# Side-chain chemistry of a minibinder against a Burkholderiaceae phage tail protein

A charged, polar surface poses a difficult problem for a binder: groups that are well solvated in water must find acceptable partners in the complex. The site considered here, on a phage tail protein from Burkholderiaceae (possibly a single domain of it), mixes arginines, carboxylates and histidines with a few nonpolar side chains. All structures are models, and every effect on binding is a computed estimate that has not been tested by experiment.

Target sequence: MTDTKAEITKRLAVLVGLEVSWVSHAGDMLTMQFGPQRRHTLRGREREDGAWALHVQCDWRIERDGRAASSREDLRGADEKAHDTATRLHGMLVGQGPIKVEKLSAYDTGGMVIVLSRGYRLEVVPDGIEDDEDWRFFAPGIDAAHLVIEGGKVAAESFD

Starting 84-residue minibinder: MSEKLKKELKEHVEFALELIKEIEEKKLKNPPYDLQLIAKVDGEKISVTLYEMRKGGETHYIVNINVGDKFVALSEEEAKEFVK

Predicted complex (target, then binder):
């Protein structure tokens, strides 16, 4: 039996001390990368990524010094609005100097909190809908299991 | 948009579509999402990125295209049309 809180805590521990290096979106899904962006070649094509990636398809919020800075609602609606939000968040979390992961904690319900430097805090709260991915965490381009939270629980594919 | 830029974008979107096909046909366990393919053409930075969204037991792919400050997101179907 998988202990959800313990597994999330274990898998995300690699983030402590790493900088936020990219913030973007796909539709209403928030994406973030951690660790310095590195250039690689794949089949003759250049690519760029951080060491770790986070995709959030469920509820989330970002605070600065305890005050609301952004939330999932800011990515909903037209693609232009979502893109403007992601660009603003990138400017805040990446464009103003290094913002690093200070600590993380997890909930038994599949959520987690990432405490960032300079007063930022990201909270992720699963929607908890069966067969829906809430969020995932993985190393881009590395053939290692993605941590996947589905229906508020660690999905079995997380151990493949 | 220059012909060189159009060609580069088309090739990157075709590569993203090939990755989707490979993921589904080979049942890749750990697909290479967040693969931000980059290039610089005539001073313009471009990127093409593949994402997956999983909802209702179904998988949906999104191909994000950035050309300088311009942005467009394509579904798998729209990406197929883009490369015709």
């Amino acid at each position: 039996m998988t202990d959800t809180k313990a597994e999330i805590t274990k898998r995300l521990a690699v983030l402590v001390g790493l900088e936020v290096s990219w913030v973007s979106h796909a539709g209403d899904m928030l994406t973030m990368q951690f660790g310095p962006q590195r250039r690689h070649t794949l089949r003759g094509r250049e690519r760029e990524d951080g060491a770790w990636a986070l995709h959030v398809q469920c509820d989330w919020r970002i605070e600065r010094d305890g005050r609301a800075a952004s939330s999932r609602e800011d990515l909903r609606g037209a693609d232009e609005k979502a893109h403007d939000t992601a660009t603003r968040l990138h400017g805040m979390l990446v464009g103003q100097g290094p913002i690093k992961v200070e600590k993380l904690s997890a909930y038994d319900t599949g959520g987690m909190v990432i405490v960032l430097s300079r007063g930022y805090r990201l909270e992720v709260v699963p929607d908890g809908i069966e067969d829906d991915e809430d969020w995932r965490f993985f190393a881009p381009g590395i053939d290692a299991a993605h941590l996947v939270i589905e229906g508020g629980k660690v999905a079995a594919e997380s151990f493949d | 948009m220059s012909e060189k830029l159009k060609k580069e974008l088309k090739e990157h979107v075709e590569f993203a579509l090939e990755l989707i096909k490979e993921i589904e046909e080979k049942k890749l366990k750990n697909p290479p999402y967040d693969l931000q393919l980059i290039a610089k053409v005539d001073g313009e930075k471009i990127s093409v990125t593949l994402y997956e969204m999983r909802k209702g037991g179904e998988t949906h792919y999104i191909v994000n295209i950035n050309v300088g400050d311009k942005f467009v997101a394509l579904s798998e179907e729209e990406a197929k049309e883009f490369v015709k």

Each step mutates the baseline, the best design so far. Mutations always refer to the binder, and the target's residues are marked as such.

## 1. L37Q + F71S

Binder L37, in the first strand, rests against target R45, while F71, in the fourth, lies against target H25 and H83. The pair of mutations comes out far behind in the prediction. Neither new residue keeps a steady contact, and the binder shifts on the target. Losing nonpolar surface at two separate places probably loosens the fit, although the contributions cannot be separated.

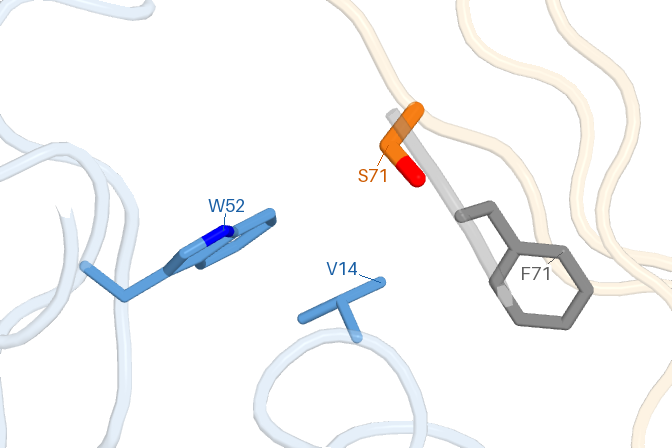
F71S near target V14 and W52, with the old binder laid onto the new pose; in close-ups the old side chain is gray, the new one orange and target residues blue. Only one of the repeated predictions is pictured each time, with dashes for its possible hydrogen bonds; the description keeps to bonds found in a majority of the models.

## 2. E11D + F15Y + M53Q + N64D

In the binder's first helix, E11 grazes target R45 and F15 covers target L42, R43 and R45. M53 meets target M29, and N64 hydrogen-bonds to the backbone of target H25. The modelled interface deteriorates. D11 gains a salt bridge to target R45, but Y15 leaves target L42, Q53 turns to target Q57 and D64 loses the hydrogen bond. The new ion pair apparently cannot offset these losses.

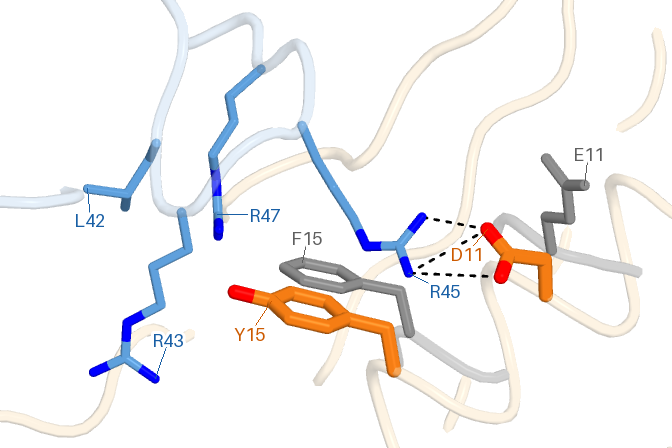
F15Y and E11D beside target L42, R43, R45 and R47.

## 3. P31L + L37R + M53L + N64E

The backbone of binder loop residue P31 hydrogen-bonds to target H146, while L37, M53 and N64 engage target R45, M29 and H25, respectively. This variant is expected to be a much weaker binder. L53 preserves its contact, but the other new residues hardly reach the target, and the hydrogen bonds at 31 and 64 disappear. An arginine at 37 may also be unwelcome near target R45 and R47.

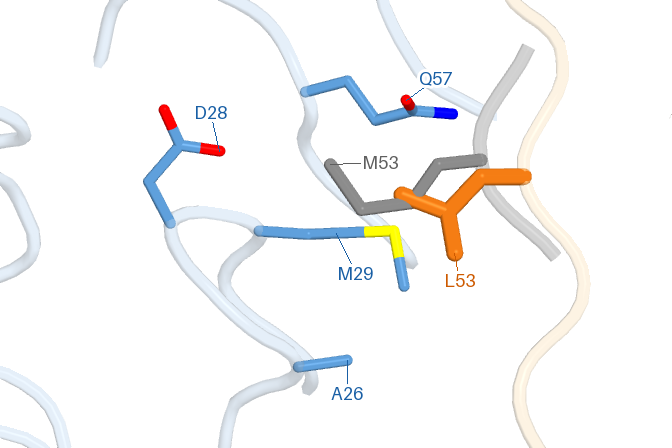
M53L with target A26, D28, M29 and Q57.

## 4. F15W + E22Q + R54Y + I62V

Binder F15 covers target L42, R43 and R45, E22 pairs with target R43, and I62 touches target A26. R54, in the second strand, forms salt bridges with target E150 and E157 and backbone hydrogen bonds with target Q57 and E133. The predicted effect is strongly negative. Q22 retains a hydrogen bond to target R43, but W15 only brushes target R45, V62 falls out of contact and Y54 merely rests against target E133. Packing and polar contacts are lost together, so no single cause stands out.

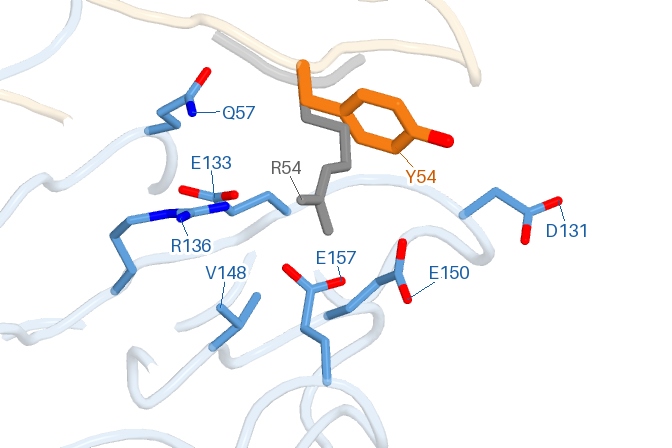
R54Y among target Q57, E133, R136, E150 and E157.

## 5. N30H + L37D

Binder loop residue N30 hydrogen-bonds to target D143 and touches target A144; L37 lies against target R45. The combination comes out behind in the prediction. Yet H30 adds hydrogen bonds to the backbone of target A144 and A145, and D37 forms a salt bridge with target R45. Neighboring binder I38 loses its packing with target R39 and E46, suggesting that aspartate, a poor strand former, disturbs this segment.

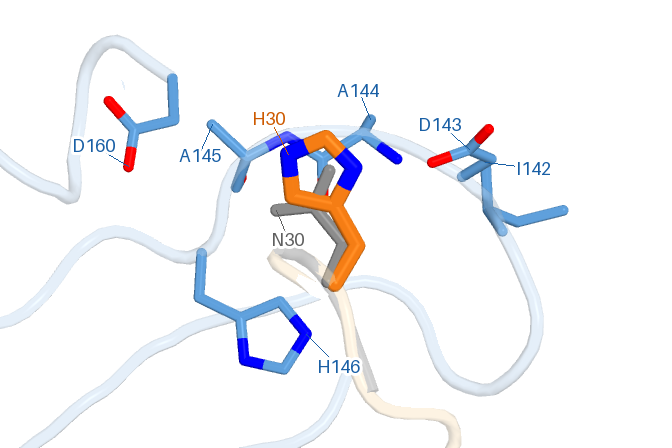
N30H along the target loop from I142 to H146, with target D160.

## 6. Q36R + S75T

Binder Q36 pairs its backbone with that of target E48, whereas S75 has no steady contact. The modelled interface improves, and this design becomes the baseline. R36 keeps the backbone pairing, lies against target W22, hydrogen-bonds to target Q37 and forms a salt bridge with target E48, which binder K45 gives up. Arginine suits a spot with an aromatic ring beside a carboxylate. It is the likelier contributor, since T75 stays off the interface, but neither mutation is tested alone.

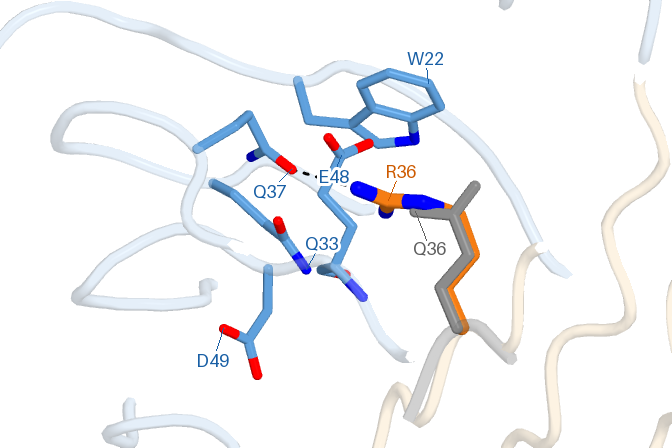
Q36R with target W22, Q33, Q37 and E48.

## 7. H12V + E22L + Y33N + R36A

Binder H12 touches target R45, E22 pairs with target R43, and Y33 lies against target R136, F138 and H146. R36 engages target W22, Q37 and E48. The prediction is essentially unchanged, and the baseline stays. V12 and N33 make less contact, L22 rests against target R43, and A36 keeps only the backbone pairing. Binder K45 regains its salt bridge to target E48 and L19 meets target L42, which may compensate. Arginine at 36 thus appears dispensable in this combination.

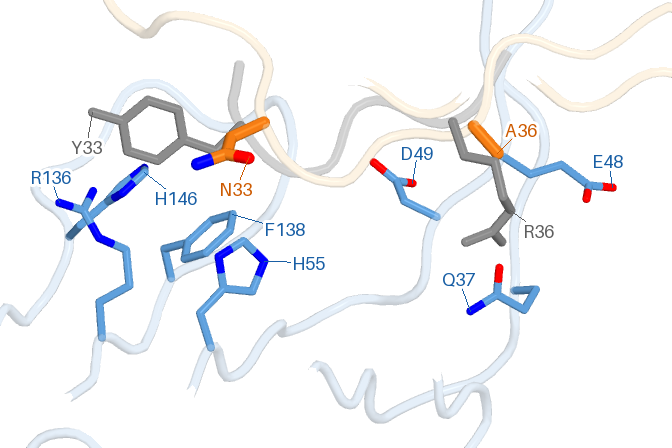
R36A and Y33N with target Q37, E48, R136, F138 and H146.

## 8. N30Y + M53I

Binder N30 contacts target D143 and A144, and M53 contacts target A26 and M29. The variant comes out level in the prediction and is not carried forward. Y30 only skims target I142, while I53 still meets target M29. The hydrogen bond from position 30 therefore seems to count for little.

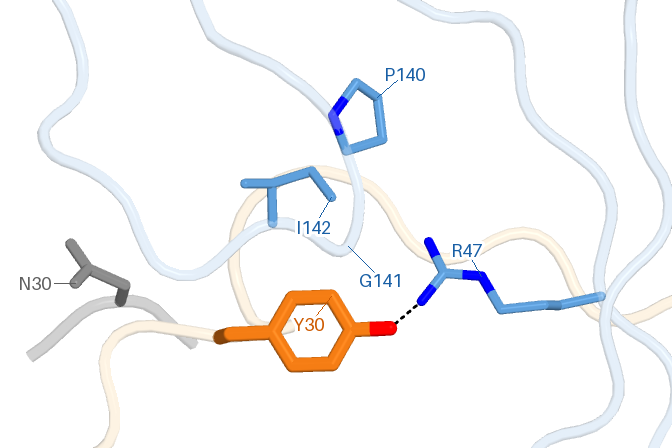
N30Y near target R47, P140, G141 and I142, with the old binder laid onto the new pose.

## 9. R36H + I38Y

Binder R36 forms its salt bridge with target E48, while I38 nestles among target R39, E46 and E48 and pairs its backbone with target E46. These mutations are predicted to destabilize the complex severely. H36 retains its backbone pairing and touches target W22, but the salt bridge is gone. Y38 contacts only target E48 and no longer pairs with target E46. Because alanine is tolerated at 36 in step 7, disrupted strand pairing at 38 is the more plausible cause.

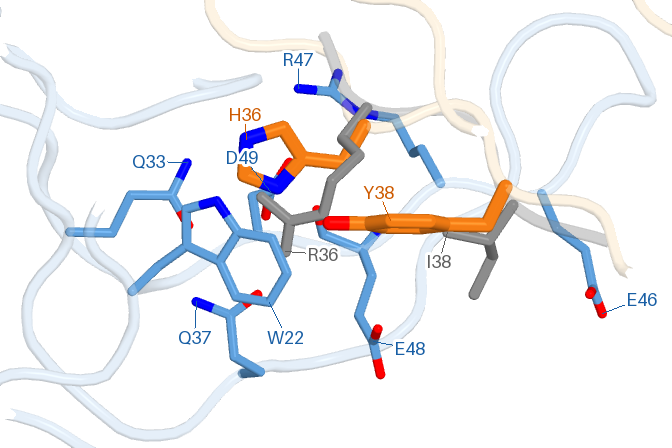
R36H and I38Y with target W22, Q37, E46, R47 and E48.

## 10. E22M + F71A

Binder E22 pairs with target R43, and F71 lies against target H25, D79 and H83. The predicted effect is neutral, leaving the baseline in place. M22 rests against target R43, A71 still touches target H83, and binder K29 gains a salt bridge to target D143. The ring at 71 appears expendable here, which points toward L37Q in step 1, although serine and alanine need not behave alike.

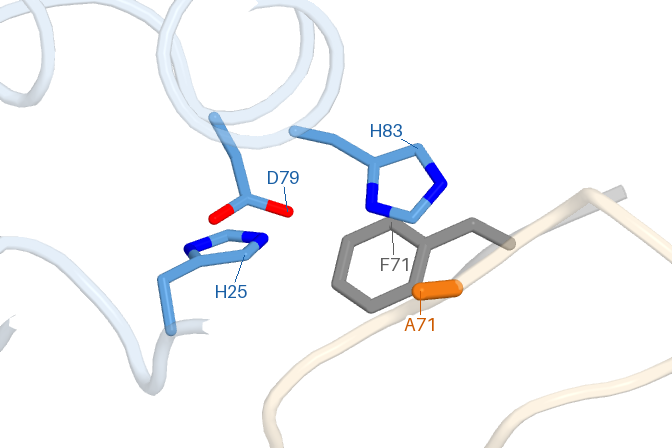
F71A facing target H25, D79 and H83.

## 11. Y51M + K55L

In the binder's second strand, Y51 covers target H25, A26 and T31. K55 hydrogen-bonds to the backbone of target Q57 but sits near the like charge of target R72. The modelled interface neither gains nor loses, and the baseline is retained. M51 reaches the same residues as tyrosine, suggesting that nonpolar coverage matters more than aromaticity. L55 gives up both the hydrogen bond and the repulsion, changes that may cancel.

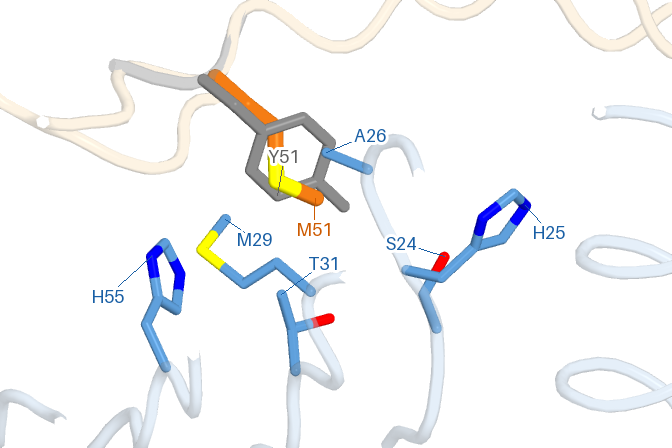
Y51M over target H25, A26, M29 and T31.

## 12. E8W + E11P + L35F + L37K

Binder E8 grazes target R45, and E11 forms a salt bridge with it. L35 sits against target L42 and R47, and L37 now only skims target R45, E46 and R47. A much weaker binder is expected. F35 keeps the leucine's partners, but W8 has no steady contact, P11 loses the salt bridge and K37 brings positive charge against target R47. That repulsion and a proline within the helix are both plausible liabilities.

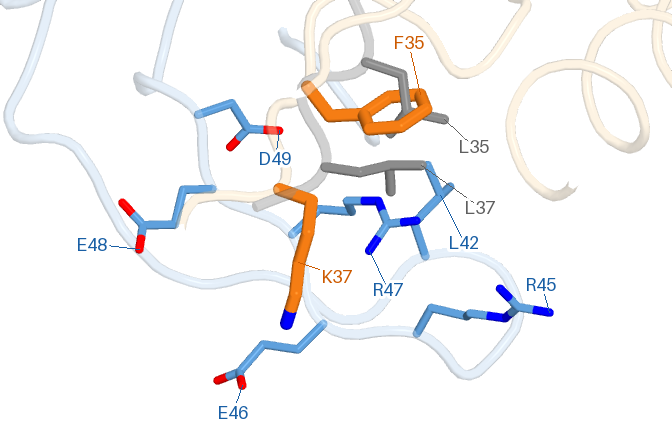
L35F and L37K with target L42, R45, E46 and R47.

## 13. F15Y + L37H + Y51E + G56E

Binder F15 covers target L42, R43 and R45, with L37 lightly touching target R45 to R47. Y51 covers target H25, A26 and T31, and the backbone of G56 hydrogen-bonds to target D132. In the prediction, this set falls far behind. E56 keeps its bond, H37 gains one to the backbone of target E46, and E51 gains one to target H55. However, Y15 again leaves target L42, and E51 leaves target H25 and T31. Placing a carboxylate against target A26 probably carries a desolvation cost.

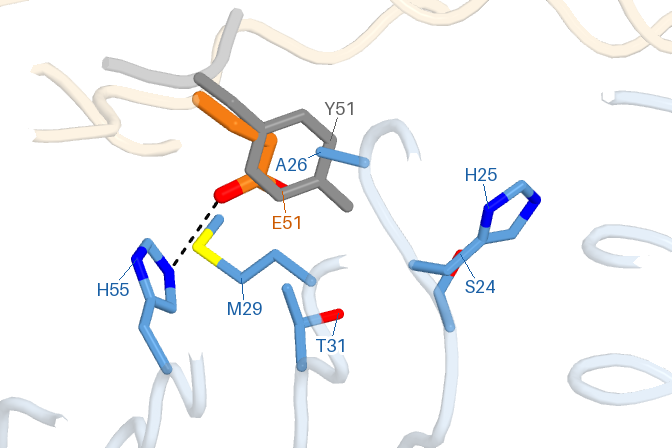
Y51E with target H25, A26, T31 and H55.

## 14. D34A + Y51W

Binder D34 hydrogen-bonds to target Q33 and H55 and touches target F138; Y51 lies over target H25, A26 and T31. The modelled interface deteriorates sharply. A34 loses those bonds and touches only target R47, while W51 extends to target M29 and H55. Binder Y33 also leaves target R136 and F138. The missing carboxylate is a likely cause, though tryptophan may be too bulky as well.

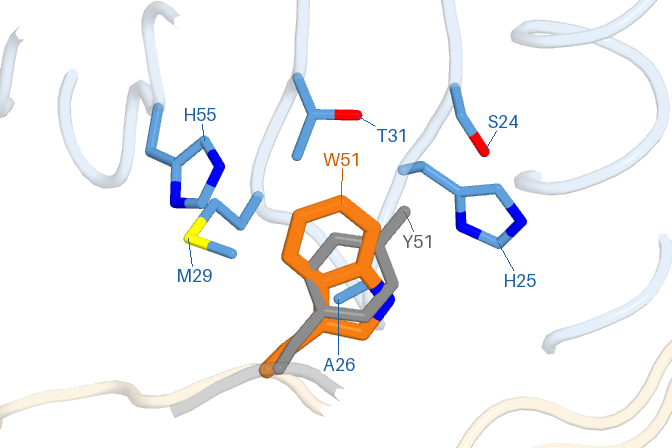
Y51W with target A26, M29, T31 and H55.

## 15. P32R + R54E

Binder P32 grazes target R47. R54 pairs with target E157 but lies close to the like charge of target R136. No clear change in binding is predicted, so the baseline stands. R32 finds no steady partner, while E54 keeps the backbone hydrogen bond to target Q57 and touches target E133. With both charges nearby, reversal may trade a lost attraction for relief of repulsion. Lost salt bridges at 54 are therefore unlikely to explain step 4 alone.

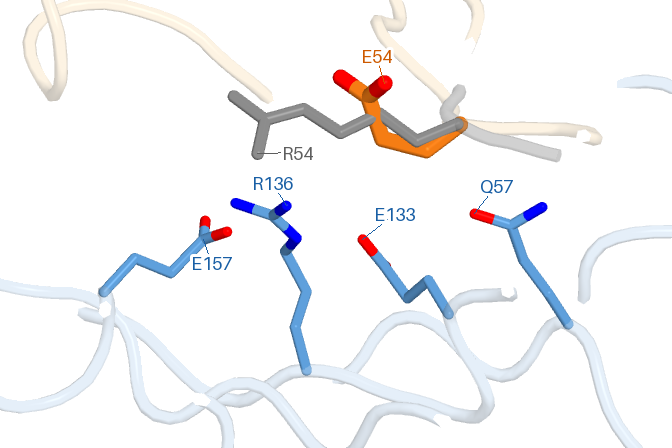
R54E among target Q57, E133, R136 and E157.

## 16. E22M + D34P + L35R + A73M

Binder E22 pairs with target R43, D34 hydrogen-bonds to target Q33 and H55, L35 meets target L42 and R47, and A73 skims target D79. The predicted effect is large and negative. M73 reaches target H25 and A26, but M22 loses contact, and P34 and R35 only graze the surface. Since E22M is tolerated in step 10, the likelier damage lies at 34 and 35, where proline suits a strand poorly and arginine replaces a leucine beside target R47.

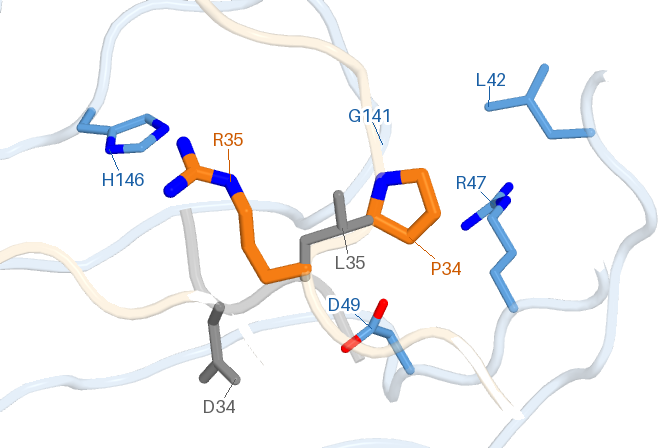
D34P and L35R near target L42, R47 and D49, with the old binder laid onto the new pose.

## 17. E22F + D34E + M53I + F82Y

Binder E22 pairs with target R43, D34 bonds to target Q33 and H55, and M53 touches target A26 and M29. F82, in the second helix, has no steady contact. Together the mutations are predicted to stabilize the complex, and all enter the baseline. E34 preserves the hydrogen bonds, I53 keeps target M29, F22 skims target R43 and Y82 stays off the interface. Binder Y33 gains a hydrogen bond to target R136. The longer carboxylate may fit better, but the contacts do not clearly explain the gain.

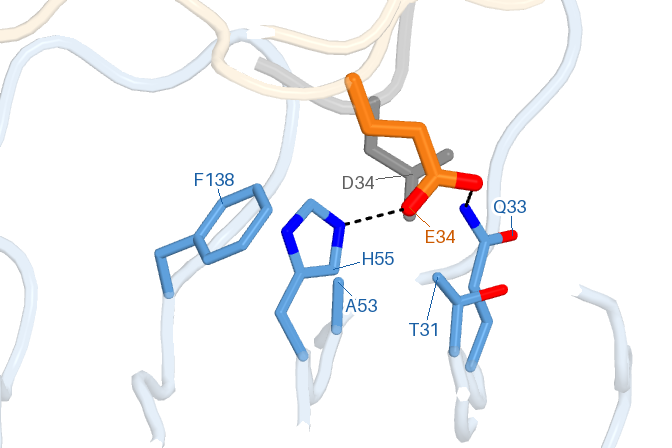
D34E with target T31, Q33, A53, H55 and F138.

## 18. L35I + F71Y

Binder L35 lies against target L42 and R47, and F71 against target H25, D79 and H83. The variant is expected to bind about as well as the baseline, which is kept. I35 has the same partners, and Y71 adds hydrogen bonds to target H25 and D79. These may do little more than replace bonds to water.

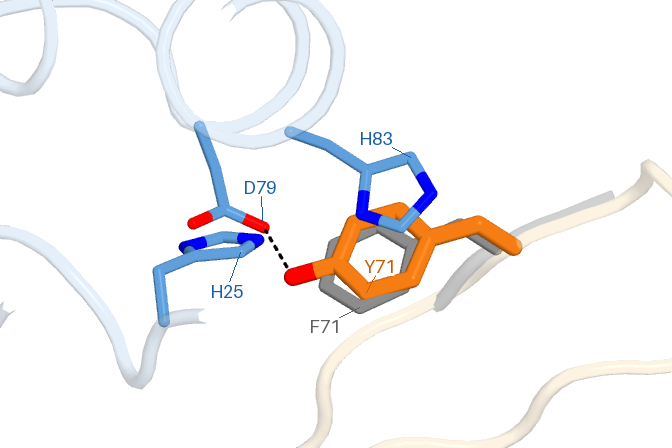
F71Y with target H25, D79 and H83.

## The resulting design and what the target favors

The best design comes from step 17 and carries E22F + D34E + Q36R + M53I + S75T + F82Y. It comes out ahead of the start in the prediction, and its interface is modelled with confidence.

Best design: MSEKLKKELKEHVEFALELIKFIEEKKLKNPPYELRLIAKVDGEKISVTLYEIRKGGETHYIVNINVGDKFVALTEEEAKEYVK

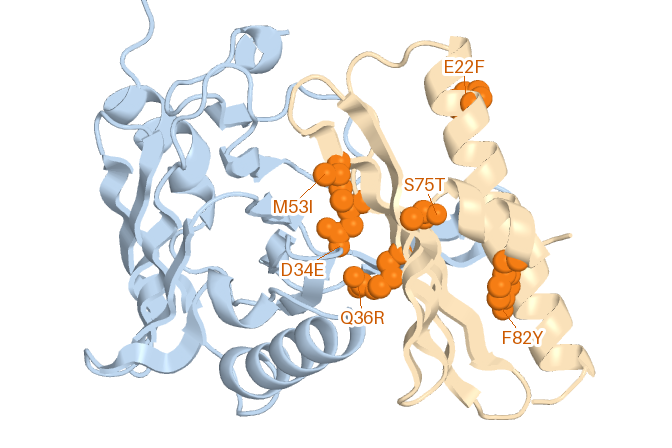
The whole final complex, with the target pale blue, the binder pale orange and side chains that differ from the start as orange spheres.

Because mutations come in groups, preferences at single positions remain inferences. The predictions chiefly favor an intact first strand in the binder, with the backbones of 36 and 38 paired to target E48 and E46. Position 34 favors a carboxylate for target Q33 and H55, and 35 a nonpolar side chain, leucine or isoleucine, for target L42 and R47. Arginine suits 36 without being essential, while leucine and isoleucine are best retained at 37 and 38.

Around this strand, the models favor phenylalanine at binder position 15 against target L42, R43 and R45, tyrosine or methionine at 51 over target A26 and T31, and a nonpolar residue at 53 against target M29. Binder positions 22, 30, 54, 55 and 71 show more latitude.

The predictions argue against polar or charged residues at 37, all of which appear in designs that fall behind. They also discourage removing the carboxylate at 34, placing arginine at 35 or tyrosine at 38, putting glutamate or tryptophan at 51, and introducing proline into the first helix or strand. On this polar surface, preserving strand pairing and the small nonpolar contacts is predicted to matter more than accumulating hydrogen bonds and salt bridges.